Q: The target is the small subunit of assimilatory nitrite reductase [NAD(P)H] from Planctomycetota: MSEFETVGKVSDFEENVGQAHPVNGRMVAVFMRNGEFSAIDDLCPHMGASLAEGHVEEDTVTCPWHAWRFCIKDGTWEDNPRVKVDSFEVRVVGEDVQVRVND

The starting antibody Fv, numbered sequentially along each chain, is: VH: QVQLVQSGAEVKKPGASVKVSCKASGYIFTVFDIHWVRQAPGQGLEWMGTINTRRGTANYAQKFQGRVSMTRDTSTSTVYMELSSLRYEDTAVYYCARGLTETDSSTGEPIALGADYWGQGTLVTVSS VL: QSVLTQPASVSGSPGQSITISCTGTSSDVGLYNYVSWYQQHPGKAPKLMIYEVSKRPSGVSSRFSGSKSGNTASLTISGLQAEDEADYYCFSYVSPSSNVFGGGTKLTVL

Predicted starting complex, target first:
């Protein structure tokens, strides 16, 4: 099981604003809403746009290039659950936001 | 500058209830769970339960099920612990503590990693 | 009625190293890596020294280290100093509704 890696401090994150971070060889989009952190694969499966750059509303992020919508908690595409990006474990320890990407 | 400031000491009679408050400041309140831990005079630490400040849901130690209630008010960044049907052995210092938690990936349940900041403690004395 | 087993007391001289043990079961300390350690001076709230067996929070001296073997976690304090004289508690996750402290160890610095 891979280790948790720090991606930033709690204070570095804004409500509904995603951030992309490299973790264990993957680019991870990290979001914060109402004190809850979520992490999904940053790579939109359609054309490879950064999901961290997408618009967040409720618990979904809209891909900036072609408006596909994904749940920020589990990575599922809203219109077709067979299209999904990976989701990752997130925790907060002290002031640090940490993500774990397993091999 | 993380602080947890608790309400003042209380003296109660057996059978009464007590409600202790814990006001958090210096961090985003809904990011962290809050534990309640008590310590009877001359004794060790005893975990009572944990409240999820975002959802308002709590997990209680079996010993206190039915007598303890943990709540929070996000608008004031305050948690509360109420203990009812007080007995002499409930005399203790009651602490709130900011929880380090992880979510169990298989069950979705909280995993307590520890507590990094503690309130000053509230002495509750149960005497007749 | 779960209580993790710690020695009631340990002692050491300034500059020495000491180790405090915390023995649980295969269902808690032996199963998970969710062990933490707390220092408590008289009249004060506990302070987190170690979490997740061996990790130090920011601001805790590297003289404090943690480890685990089987069902026993250990806190080691090197370069013992007078201010290390305190009570020490281990804590382990068991389940969402069941978490347990050790009975506590009084460290005396001679």

A: All structures and outcomes here are computed predictions, and real binding may differ.

Q: Do heavy-chain Arg98→Met and Ser105→Asn make this a better binder?

A: No, a far worse one is predicted. In CDR-H3, Arg98 forms a salt bridge with target Glu95, and Ser105 hydrogen-bonds to target Glu89. Methionine cannot supply that positive charge, and asparagine may fit poorly, so either could be responsible. The starting design remains the template.

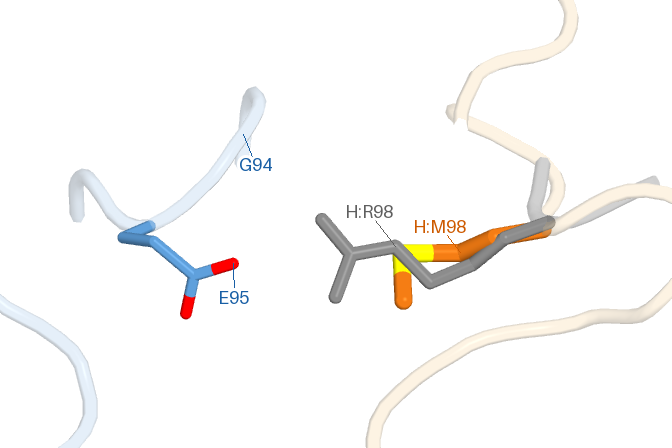
Heavy-chain Arg98→Met near target Gly94 and Glu95, with the old side chain gray, the new one orange and target residues blue. These views use one predicted model apiece and draw its polar contacts as dashes; the text goes by what most predictions agree on, which may be fewer bonds.

Q: Do heavy-chain Leu100→Ile and light-chain Tyr51→Leu weaken or strengthen binding?

A: They are predicted to weaken it greatly. Leu100 in CDR-H3 and Tyr51 in the framework both rest against target Val93. The replacements are hydrophobic too, which suggests that shape matters around this valine.

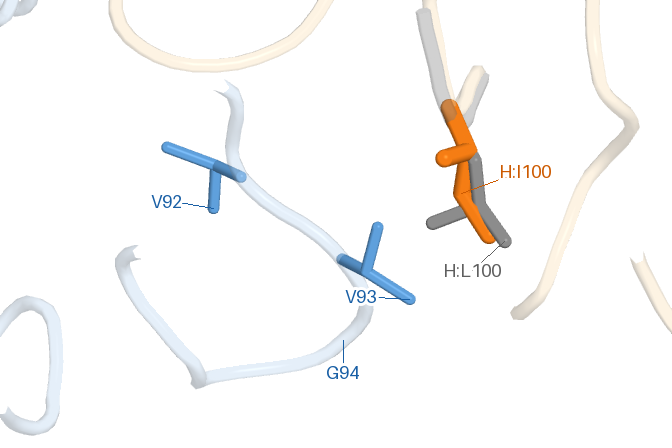
Heavy-chain Leu100→Ile beside target Val92, Val93 and Gly94.

Q: Does the design with heavy-chain Glu102→Gln and Asp116→Ser weaken or strengthen the association?

A: It weakens the modelled association sharply. Glu102 forms salt bridges with target Arg91 and Arg100, whereas Asp116, also in CDR-H3, only grazes target Gly94. Neutral glutamine may give up those attractions without compensation, though its effect is not isolated.

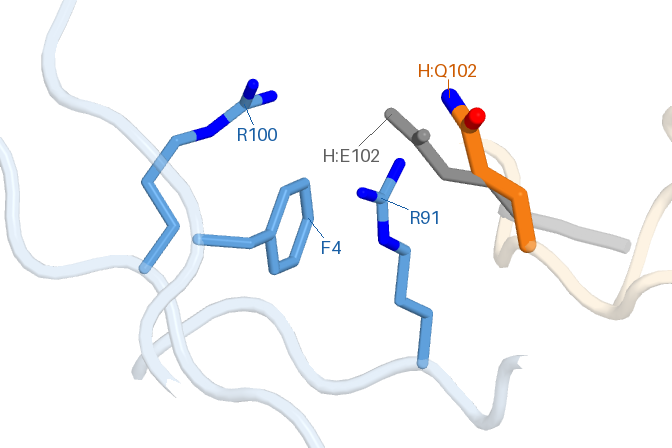
Heavy-chain Glu102→Gln with target Phe4, Arg91 and Arg100.

Q: Briefly: heavy-chain Glu102→Trp with Ser105→Glu, and binding?

A: Predicted binding is badly impaired. Tryptophan cannot keep Glu102's salt bridges, and Ser105's hydroxyl gives way to a negative charge that may repel target Glu89.

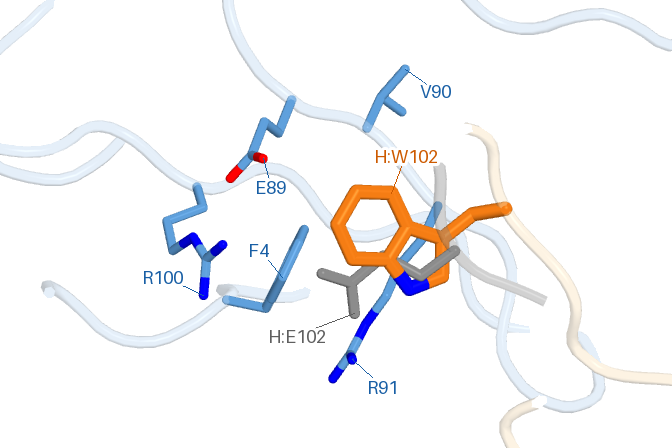
Heavy-chain Glu102→Trp among target Phe4, Glu89, Arg91 and Arg100.

Q: Do heavy-chain Val31→Tyr and Asp116→Leu improve the binder?

A: No, it is expected to be much worse. Val31 in CDR-H1 nestles among target Val10, Gly35, Phe37 and Val92, where tyrosine may be too bulky. Asp116 makes little contact, but its replacement could also contribute.

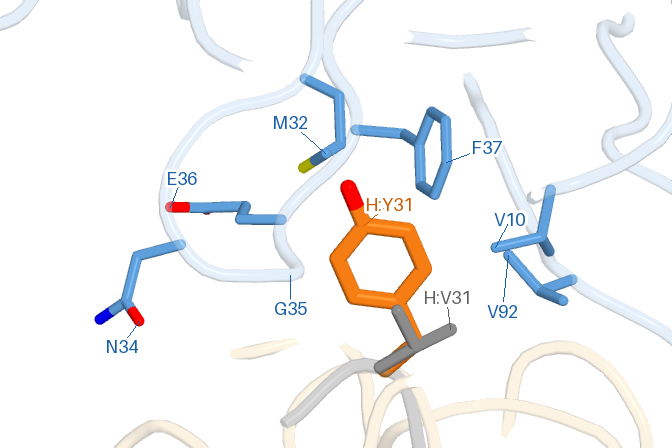
Heavy-chain Val31→Tyr among target Val10, Gly35, Phe37 and Val92.

Q: Do heavy-chain Arg98→Tyr and Leu100→Ile weaken or strengthen binding?

A: They weaken predicted binding severely. Tyrosine removes the charge that pairs with target Glu95, while isoleucine changes the branching against target Val93. Either loss of complementarity could explain it.

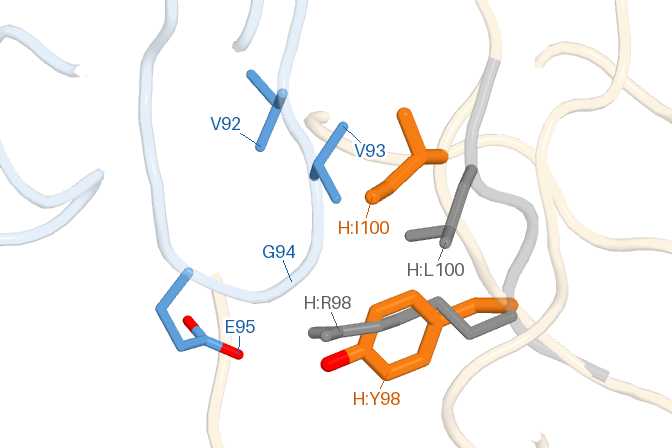
Heavy-chain Arg98→Tyr and Leu100→Ile along target Val92 to Glu95.

Q: Does the design with heavy-chain Thr30→Leu and Thr101→Gln loosen or tighten the association?

A: It tightens it, by prediction. In CDR-H1, Thr30's hydrogen bond to the backbone of target Asn34 gives way to leucine packing against that residue. In CDR-H3, Thr101 only brushes target Arg91 and Val92, whereas Gln101 makes a backbone-to-backbone hydrogen bond with Val92, perhaps because the loop settles differently. Heavy-chain Arg54 also gains contact with target Gly35. The mutations share the credit, and this design becomes the template.

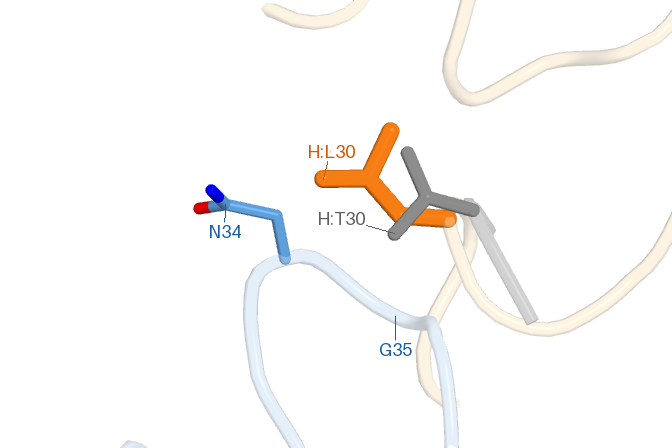
Heavy-chain Thr30→Leu beside target Asn34 and Gly35.

Q: In short, what do heavy-chain Leu30→Thr and Leu100→Pro do to binding?

A: They are expected to impair it heavily. Leu30 lies against target Asn34, and Leu100 against target Val93. Since the starting design accommodates Thr30, suspicion falls on proline, which offers less reach and constrains the backbone.

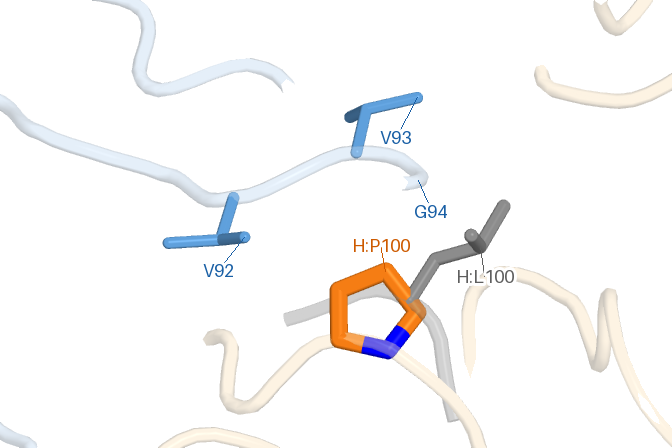
Heavy-chain Leu100→Pro near target Val92, Val93 and Gly94.

Q: Do heavy-chain Leu113→Gln and Asp116→Gln make a better binder?

A: No, a far poorer one in the prediction. In the template's CDR-H3, Leu113 only skims target Arg91 and Val93, and Asp116 hardly reaches target Gly94. Such light contacts do not explain so large a loss.

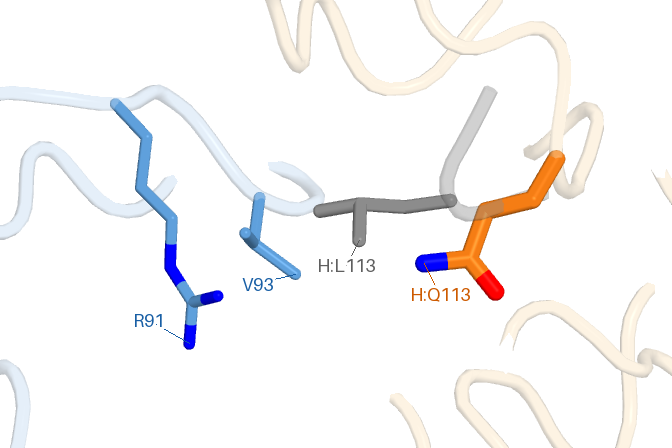
Heavy-chain Leu113→Gln with target Arg91 and Val93.

Q: Is binding weaker or stronger with heavy-chain Phe32→Ile and Leu100→Phe?

A: Much weaker, as modelled. Phe32 in CDR-H1 covers target Val92 and Gly94, while Leu100 meets the intervening Val93. Reshaping both may spoil the fit along this stretch, but neither can be blamed individually.

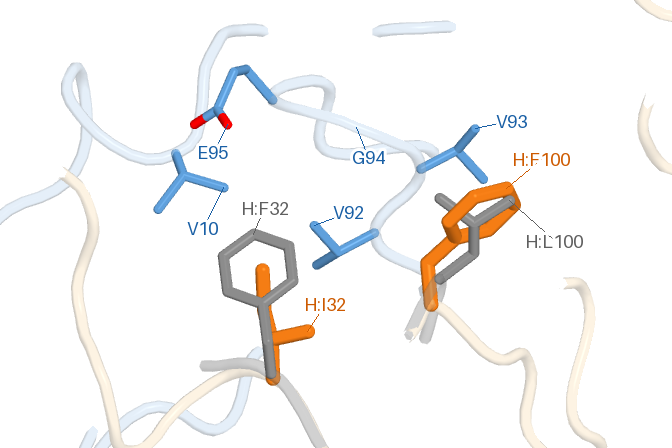
Heavy-chain Phe32→Ile and Leu100→Phe with target Val10 and Val92 to Glu95.

Q: Does the design with heavy-chain Leu113→Pro and light-chain Tyr51→Phe weaken or strengthen the association?

A: It greatly weakens the computed association. Phenylalanine keeps the ring of Tyr51, which contacts target Val93, but drops its hydroxyl. Leu113 touches the target only lightly, though proline might distort CDR-H3. The contacts leave the cause open.

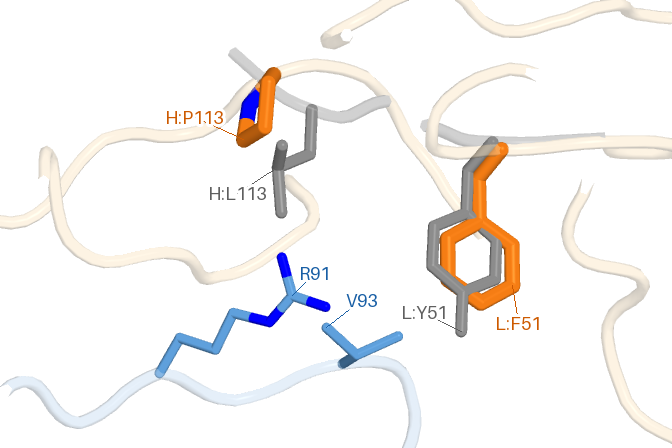
Light-chain Tyr51→Phe and heavy-chain Leu113→Pro near target Arg91 and Val93.

Q: Briefly: heavy-chain Phe32→Ser with light-chain Tyr51→Leu?

A: Predicted binding falls steeply. Both mutations trade aromatic rings for smaller side chains, probably leaving target Val92, Val93 and Gly94 less well covered.

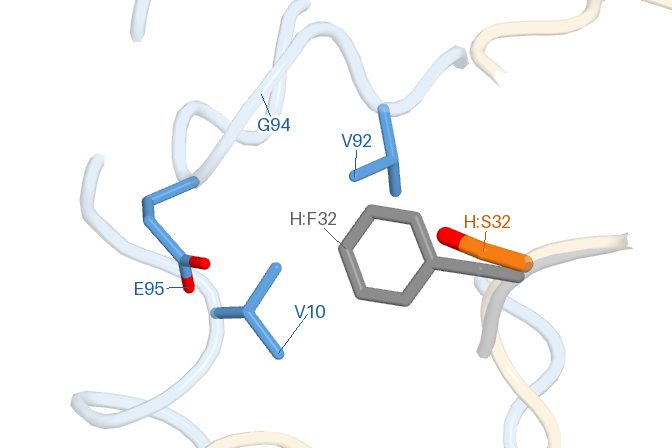
Heavy-chain Phe32→Ser beside target Val10, Val92, Gly94 and Glu95.

Q: Is the binder better with light-chain Tyr51→Phe and Glu52→Ser?

A: No, it is predicted to be far worse. Glu52 in CDR-L2 forms a salt bridge with target Arg91 that serine cannot make. That is a plausible cause, although removing Tyr51's hydroxyl may matter too.

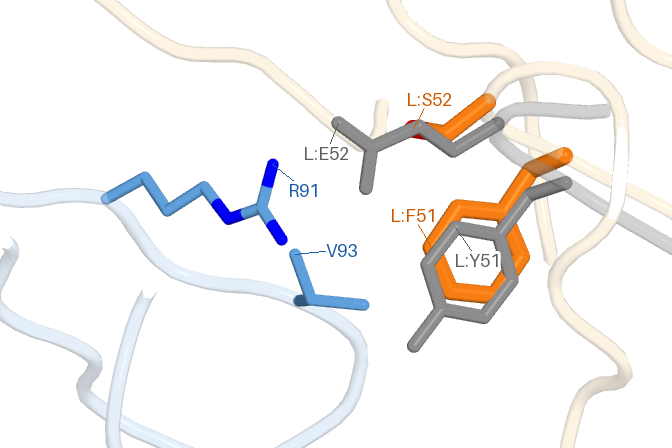
Light-chain Tyr51→Phe and Glu52→Ser with target Arg91 and Val93.

Q: Do heavy-chain Phe32→Gln and Leu100→Trp weaken or strengthen binding?

A: They strengthen predicted binding. Gln32 keeps phenylalanine's contact with target Val92 and adds a hydrogen bond to the backbone of target Gly94. Tryptophan extends leucine's coverage from target Val93 onto Gly94, whose lack of a side chain plausibly leaves room for both an amide and a flat ring.

Elsewhere in the heavy chain, Glu102 regains its salt bridge with target Arg100, but Gln101 loses its backbone hydrogen bond and Asp116 nears the like-charged target Glu95. Both mutations enter the template, their separate contributions unknown.

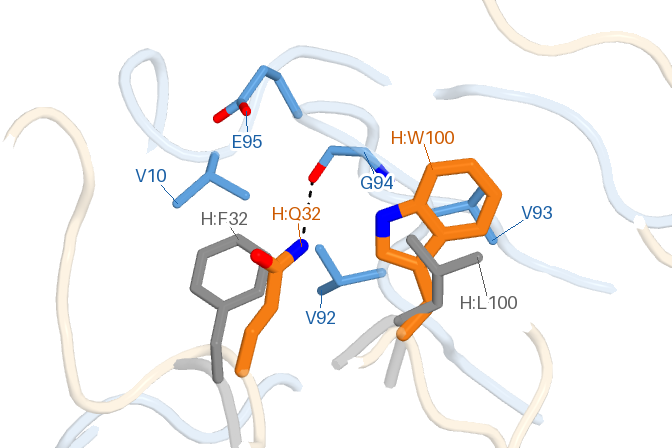
Heavy-chain Phe32→Gln and Leu100→Trp with target Val10 and Val92 to Glu95.

Q: Does the design with heavy-chain Trp100→Phe and Glu102→Tyr weaken or strengthen the association?

A: It is expected to strengthen it. Phe100 covers target Val93 and Gly94 as tryptophan does. Glu102, despite its salt bridges, sits near the negative target Glu89. Tyrosine keeps the contact with target Phe4, lies against Glu89 and Arg91, and hydrogen-bonds to Glu89 and Arg100, apparently exchanging mixed electrostatics for a closer fit.

Heavy-chain Gln101 recovers its backbone bond to target Val92, and Ser105 adds a backbone hydrogen bond with target Glu89, although heavy-chain Asp104 now approaches that acid. Both mutations are kept and share the credit.

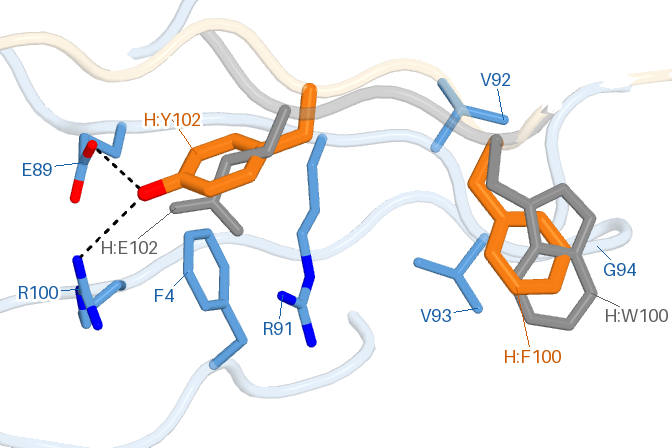
Heavy-chain Trp100→Phe and Glu102→Tyr among target Phe4, Glu89, Arg91, Val93, Gly94 and Arg100.

Q: Which design is best overall?

A: This last one, predicted to bind far better than the start, with a confidently modelled interface. It carries heavy-chain Thr30→Leu, Phe32→Gln, Leu100→Phe, Thr101→Gln and Glu102→Tyr: VH: QVQLVQSGAEVKKPGASVKVSCKASGYIFLVQDIHWVRQAPGQGLEWMGTINTRRGTANYAQKFQGRVSMTRDTSTSTVYMELSSLRYEDTAVYYCARGFQYTDSSTGEPIALGADYWGQGTLVTVSS VL: QSVLTQPASVSGSPGQSITISCTGTSSDVGLYNYVSWYQQHPGKAPKLMIYEVSKRPSGVSSRFSGSKSGNTASLTISGLQAEDEADYYCFSYVSPSSNVFGGGTKLTVL

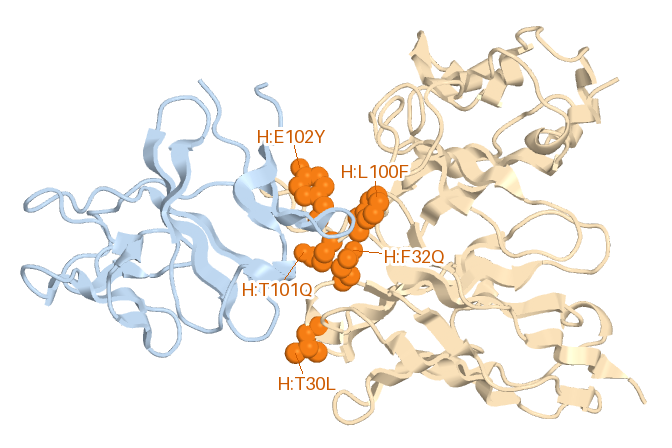
The final complex, with the target pale blue, the binder pale orange and side chains that differ from the start as orange spheres.

Q: What does this target want from a binder?

A: The predictions favor close coverage of target Glu89 to Glu95. On the heavy chain, that means an aromatic ring at 100, glutamine at 32 to bond with the target backbone, backbone pairing at 101, and tyrosine at 102 with serine at 105 to engage target Glu89. Light-chain Tyr51 flanks target Val93, while heavy-chain Leu30 and compact Val31 cover the neighboring patch around target Asn34 and Phe37.

They also favor keeping opposite charges paired: heavy-chain Arg98 and Arg54 with target Glu95 and Glu36, and light-chain Glu52 and Lys55 with target Arg91 and Glu3, respectively.

They discourage proline at heavy-chain 100 or 113, bulk at 31, an acid at 105, and replacing light-chain Tyr51. Those warnings are inferences from paired mutations in designs that could not be reliably placed on the target. Context matters, since heavy-chain Phe100 appears both in a much poorer design and in the best.